Engineer: Which surface does the nanobody cover on our target, a bacterial DUF4259 domain-containing protein?

Target: MGAWGTGNFENDEACDWLYEFGEQPTRGFLEKTLDAVYEDEYLESNIAVEVLAAIETIALIMGNSKENPPGLEDIDIDFETIKNSFDKALFDKAIKSINRILDKNDNELYELWEGDEDWENVVLDLRKRINELMNQN

Starting nanobody: DVQLVESGGGVVQPGGSLRLSCVASGYISQRGSWGWYRQAPGKEREKVAHITISGNTYYADSAKGRFTISRDESKNTVYLQMNSLRPEDTAAYYCRAALLPDFGDYWGQGTLVTVSS

Predicted starting complex, target first:
Amino acid sequence: MGAWGTGNFENDEACDWLYEFGEQPTRGFLEKTLDAVYEDEYLESNIAVEVLAAIETIALIMGNSKENPPGLEDIDIDFETIKNSFDKALFDKAIKSINRILDKNDNELYELWEGDEDWENVVLDLRKRINELMNQN
Amino acid sequence: DVQLVESGGGVVQPGGSLRLSCVASGYISQRGSWGWYRQAPGKEREKVAHITISGNTYYADSAKGRFTISRDESKNTVYLQMNSLRPEDTAAYYCRAALLPDFGDYWGQGTLVTVSS
Repeated sequence: MGAWGTGNFENDEACDWLYEFGEQPTRGFLEKTLDAVYEDEYLESNIAVEVLAAIETIALIMGNSKENPPGLEDIDIDFETIKNSFDKALFDKAIKSINRILDKNDNELYELWEGDEDWENVVLDLRKRINELMNQN
Repeated sequence: DVQLVESGGGVVQPGGSLRLSCVASGYISQRGSWGWYRQAPGKEREKVAHITISGNTYYADSAKGRFTISRDESKNTVYLQMNSLRPEDTAAYYCRAALLPDFGDYWGQGTLVTVSS
């Protein structure tokens, strides 16, 4: 299991997370995923990858995704129902989670990428897209 | 094909010591982030110790002062020295590695530690 690109769904962990989300596609599942970013002093890469996947899914549900996750077409997700539950508080939590992932300190995923500009730009672009959604609401 | 194999588990009396080893086979990079986890029957798996690519270490509160994580990069081996063992340390201990270049999240099969009189 591993990664084949810098995109938020270009790895096995993100795709596995998406399948689990598809079994219980709720705002609560998304928030629980995001909350894991602060559970430990040291941010493990598997947690960070799932958080990025969750935030890209938020963007996808809001019609602002740049990724086509593998296997999404096989999952029965009611985007309109979930979308109605999204608000500024969720977007703010997503921004804070992204900022934690961009912080090099105590951060396994950042360390594994070794300052790769392509990966960092993917994450920065995701932050930009969530900020756009937050400002439009 | 990366495989992690733990060893060094066993039965020990309270106050005793054990040294766990985790050897990576098929690993071609010396850069990796390593952790030890444990799971007691009926409980969720919990982190015990972690050593980063740069060599920084982190410990669960339950392990601080008693356990030491270290690595020997020349042998692709990570160790957990466990001192002053207590019955509540009884668990299956697992090694985890996040390894370059494929960012794989690898787990060993586990080694059993039993602390009992």

Analyst: A largely acidic patch of helices and loops. All structures and binding outcomes here come from computation, and none is measured. Numbering is sequential along each chain, without an antibody scheme.

Engineer: The first step swaps Y to V at position 58, in CDR2. Would dropping it mean missing a better binder?

Analyst: No, predicted binding declines. The swap removes an aromatic ring and hydroxyl, but neither version settles into a reliable pose, so contacts cannot explain the decline.

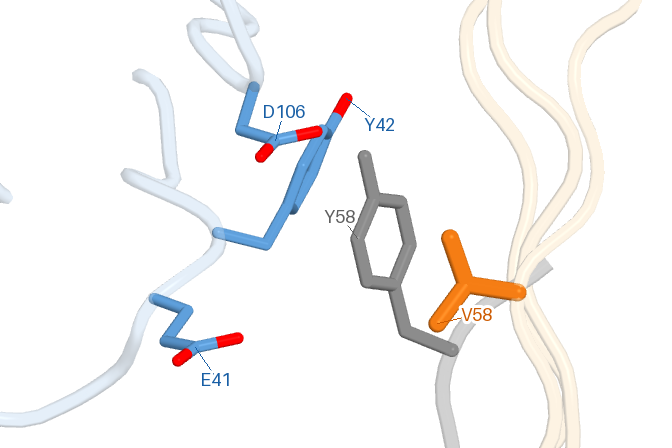
Y to V at binder position 58 near target E41, Y42 and D106, with the old side chain gray, the new orange and target residues blue. Here and below, any dashes link polar atoms that lie close in one sampled model; the discussion ignores those that don't recur across predictions.

Engineer: Does R to L at position 31, in CDR1, improve binding, or is it a liability?

Analyst: It's a predicted liability. Losing positive charge could hurt against an acidic target, though the pose remains uncertain.

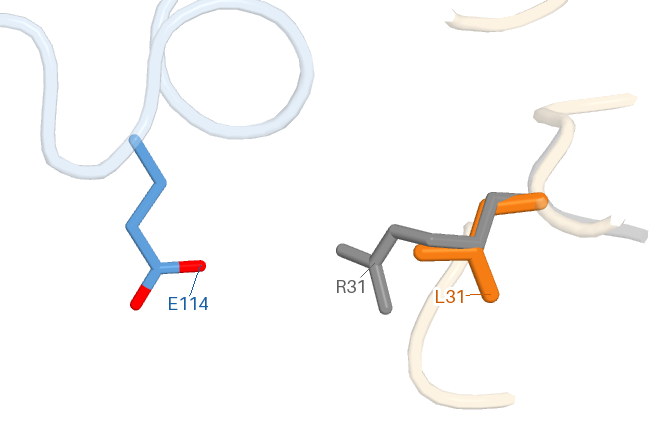
R to L at binder position 31, with target E114.

Engineer: Does F to Y at position 103, in CDR3, make a better binder?

Analyst: No, they're predicted to be on par. A credible pose does appear, with Y103 against target A3, V49, L109 and W113, a nonpolar patch suited to a ring. The starting design remains the current lead.

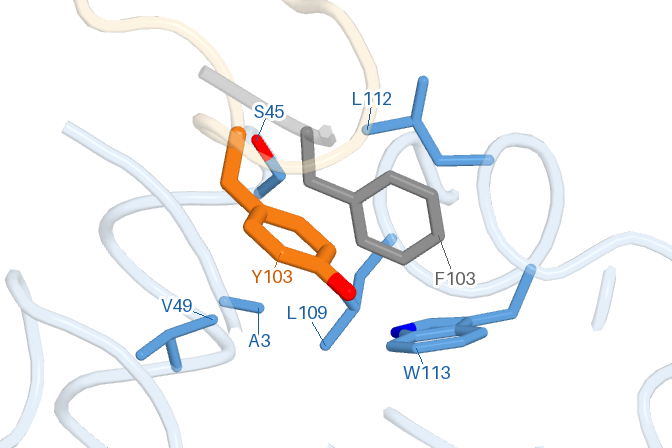
F to Y at binder position 103, with target A3, V49, L109 and W113.

Engineer: Does S to F at position 54, in CDR2, hold the target more firmly?

Analyst: No, less firmly in the model. A small polar residue becomes bulky and hydrophobic, but there is no dependable pose to show why that hurts.

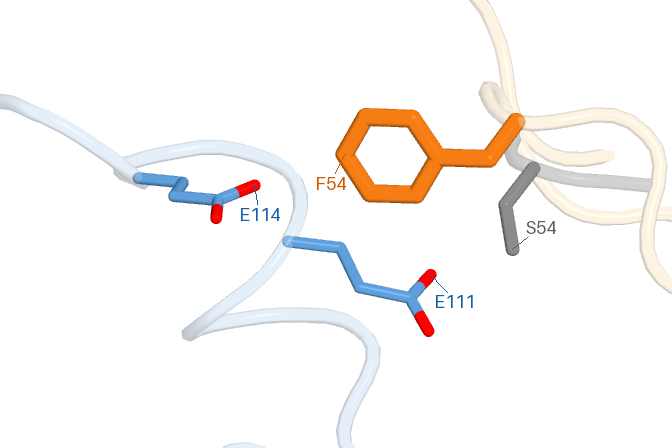
S to F at binder position 54, with target E111 and E114.

Engineer: Take S to R at position 33, in CDR1, with R to V at position 96, in CDR3. Affinity-enhancing or affinity-reducing?

Analyst: Expected to be reducing. The pair moves a positive charge between loops. The pose stays unresolved, and neither swap can be blamed alone.

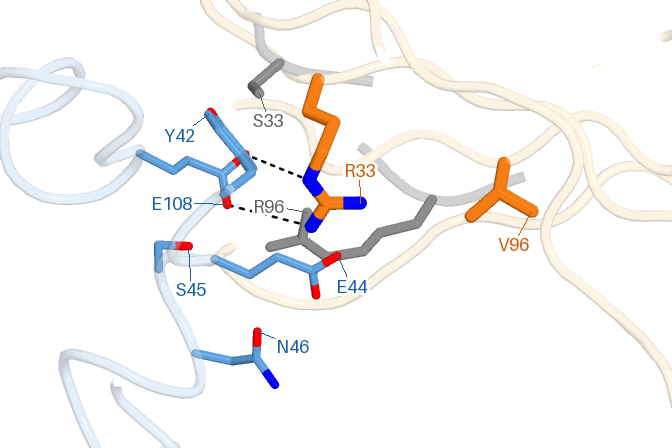
S to R at binder position 33 and R to V at 96, with target Y42, E44 and E108.

Engineer: Should the panel keep R to L at position 31 combined with Y to R at position 58?

Analyst: No, drop it; modelled binding declines, again without a trustworthy pose. The swap at 31 already hurt alone, so R58's own effect is unclear.

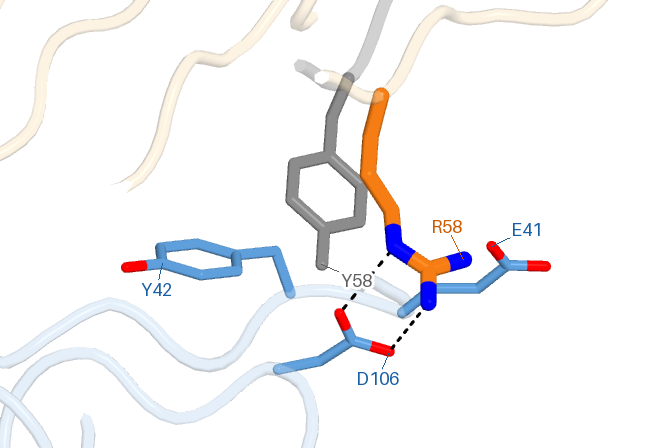
Y to R at binder position 58, with target E41, Y42 and D106.

Engineer: Is I to L at position 53, in CDR2, together with F to L at position 103 a help or a liability?

Analyst: It improves predicted binding, and the pair becomes the current lead. The binder now has a defined pose, with L53 against target E111 and L103 against target L112 and W113. Leucine plausibly suits those hydrophobic neighbors, but the swaps share the credit.

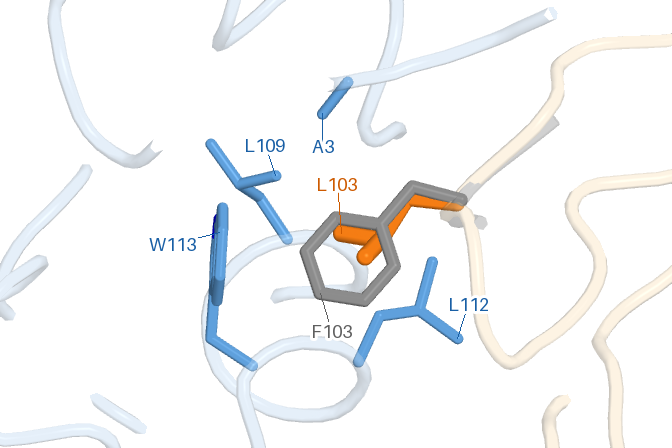
F to L at binder position 103, with target A3, L109, L112 and W113.

Engineer: On this background, does R to L at position 31 give a better binder?

Analyst: No, a far poorer one by prediction. Binder R31 forms a salt bridge with target E114. Leucine cannot, and the pose becomes uncertain, suggesting that this charge pair anchors the binder.

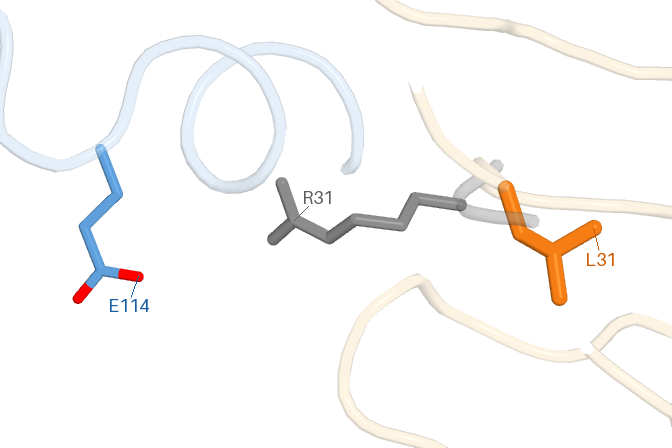
R to L at binder position 31 on the current lead, with target E114.

Engineer: Is the target bound more firmly with D to I at position 105, in CDR3?

Analyst: Yes, far more firmly in the model, and the swap joins the current lead. Binder D105 made a backbone hydrogen bond to target E13, but also put negative charge beside it. I105 rests against target E13 and N46. Relieving the repulsion probably outweighs losing that bond and the one from binder R96 to target S45.

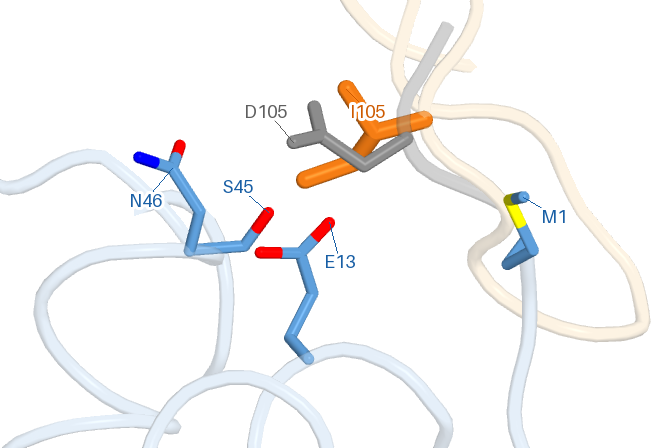
D to I at binder position 105, with target E13 and N46.

Engineer: Would L to M at position 99, in CDR3, raise or lower affinity?

Analyst: It's expected to lower it. Neither residue touches the target consistently, and binder R96 even gains contact with target E44, so the contacts don't explain the loss.

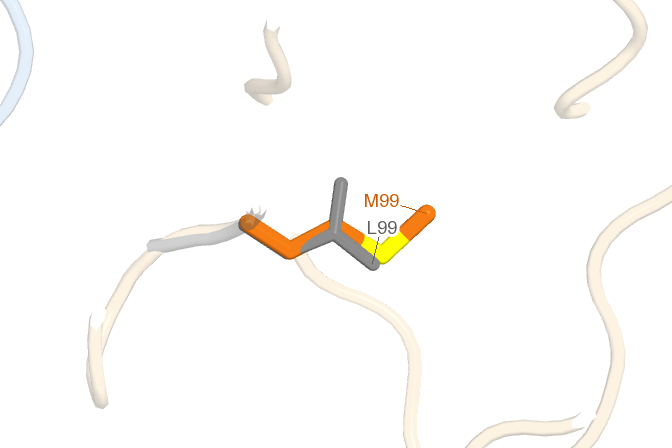
L to M at binder position 99, with no target residue close enough to draw.

Engineer: I'm tempted to drop L to V at position 53 plus I to P at position 105. Would I miss anything?

Analyst: No, predicted binding falls sharply. V53 keeps target E111 but trades E114 for L112, while P105 still meets target E13 and N46. Binder R31 gives up its E114 salt bridge for a hydrogen bond to the target's E111 backbone. New contacts, from binder A98 to target E108 and binder L100 to target W113, apparently don't compensate. Either swap could be responsible.

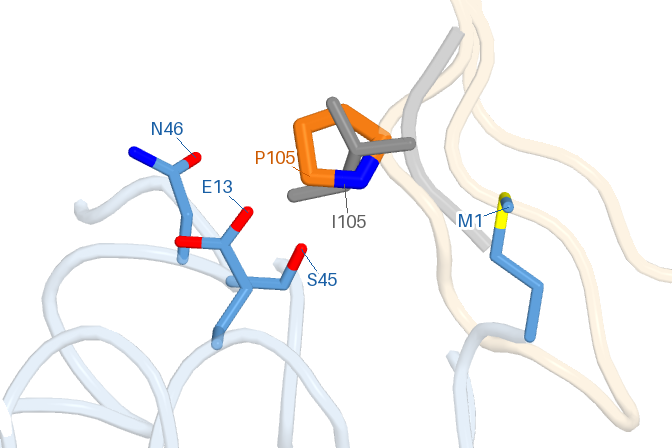
I to P at binder position 105, with target M1, E13, S45 and N46.

Engineer: Does G to S at position 32, in CDR1, with I to P at position 105 help or hurt?

Analyst: It's a large predicted liability. Binder residue 32 only grazes target L112 either way, and P105 merely brushes target E13 and N46. Binder L103 loses target L112 and W113, while R31 exchanges its salt bridge for backbone hydrogen bonds. Proline's rigidity may distort CDR3, but it never appears alone.

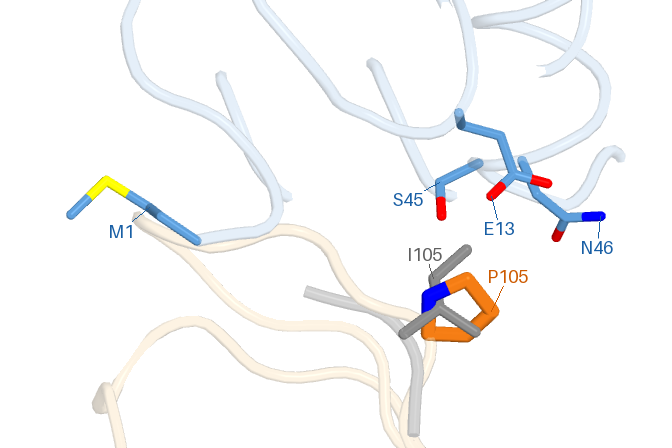
I to P at binder position 105 in the variant also carrying S32, with target E13 and N46.

Engineer: Does H to V at position 50, in CDR2, beat the current lead?

Analyst: Yes, it's the better binder by prediction, and it carries forward. H50 hydrogen-bonded to target Y42 and E108. V50 keeps only the packing against Y42, and binder R96 gains contact with target E44. Perhaps a compact nonpolar residue fits beside that ring well enough to outweigh the lost bonds.

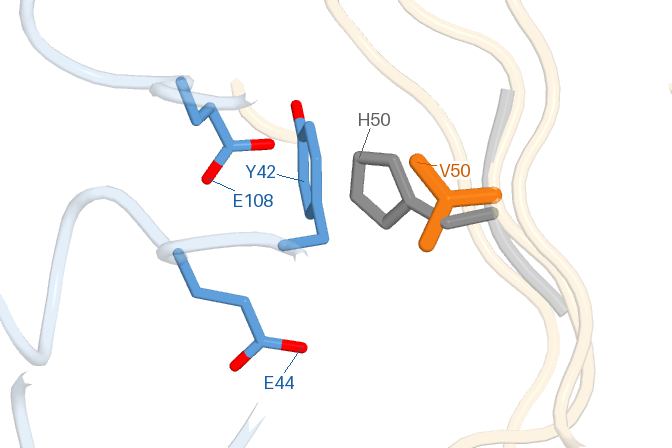
H to V at binder position 50, with target Y42, E44 and E108.

Engineer: Does T to S at position 52, in CDR2, tighten the hold?

Analyst: No, the modelled hold is far weaker. T52 lies against target Y42, whereas S52 hydrogen-bonds to target D118. Binder R31 and L53 lose target E114, and binder I105 loses target N46. The pose seems to shift, so threonine's methyl may help seat the binder.

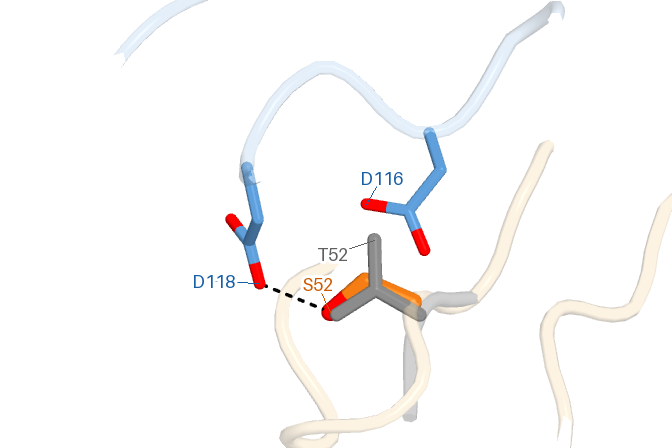
T to S at binder position 52, with the old binder laid onto the new pose beside target D116 and D118.

Engineer: Is L to M at position 99 with G to A at position 104, both in CDR3, enhancing or reducing?

Analyst: Expected to be strongly reducing. M99 skims target L112, while A104 loses glycine's faint contact with target M1 and G2. Binder R31 again trades its salt bridge for backbone bonds. Binder T52 leaves target Y42, and framework K47 touches Y42 but loses its hydrogen bond to that backbone. Since M99 alone cost less, alanine probably adds harm, perhaps by restricting the loop.

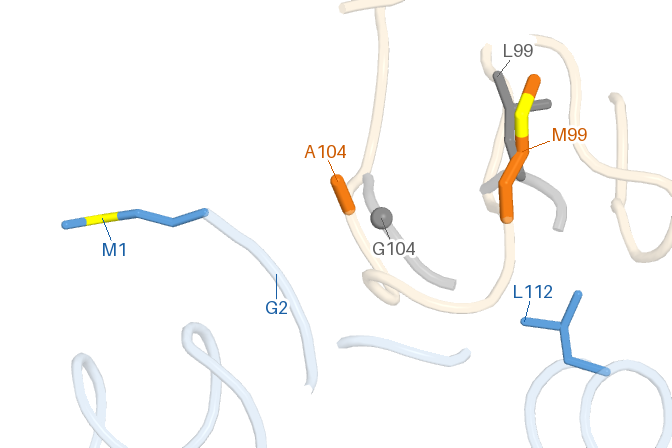
G to A at binder position 104 and L to M at 99, with target M1, G2 and L112.

Engineer: Which design is best overall?

Analyst: The one carrying V50, L53, L103 and I105. It is predicted to bind far better than the start, with a confidently modelled interface.

Final nanobody: DVQLVESGGGVVQPGGSLRLSCVASGYISQRGSWGWYRQAPGKEREKVAVITLSGNTYYADSAKGRFTISRDESKNTVYLQMNSLRPEDTAAYYCRAALLPDLGIYWGQGTLVTVSS

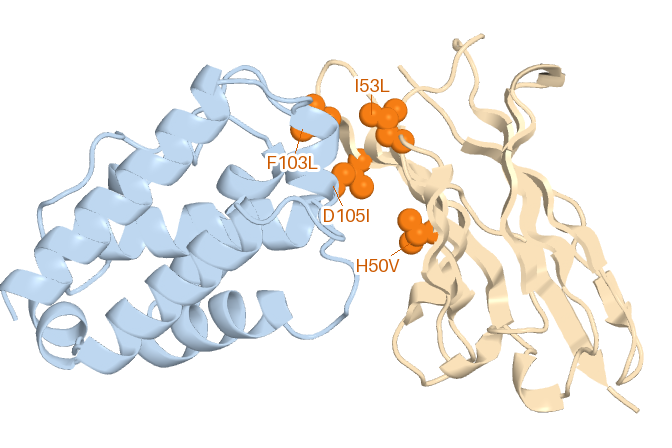
The final complex, target pale blue and binder pale orange, with changed side chains as orange spheres.

Engineer: So what does this target want from a binder?

Analyst: The predictions favor positive charges facing its acids: binder R31 at target E114, K47 at D40 and E44, and R96 at E108. Hydroxyls add hydrogen bonds, from binder S33 to target E108, Y37 to E44, S54 to E111 and Y58 to D106, though several of these positions were never varied alone.

They also favor close packing: binder V50 and T52 on target Y42, L53 along E111 and E114, L103 on L112 and W113, and uncharged I105 beside E13 and N46. Keep binder L99 and G104. Avoid negative charge at 105, leucine at 31 and serine at 52, and be wary of proline at 105. Above all, avoid swaps that pull binder R31 from its salt bridge with target E114, which is missing from every large predicted loss.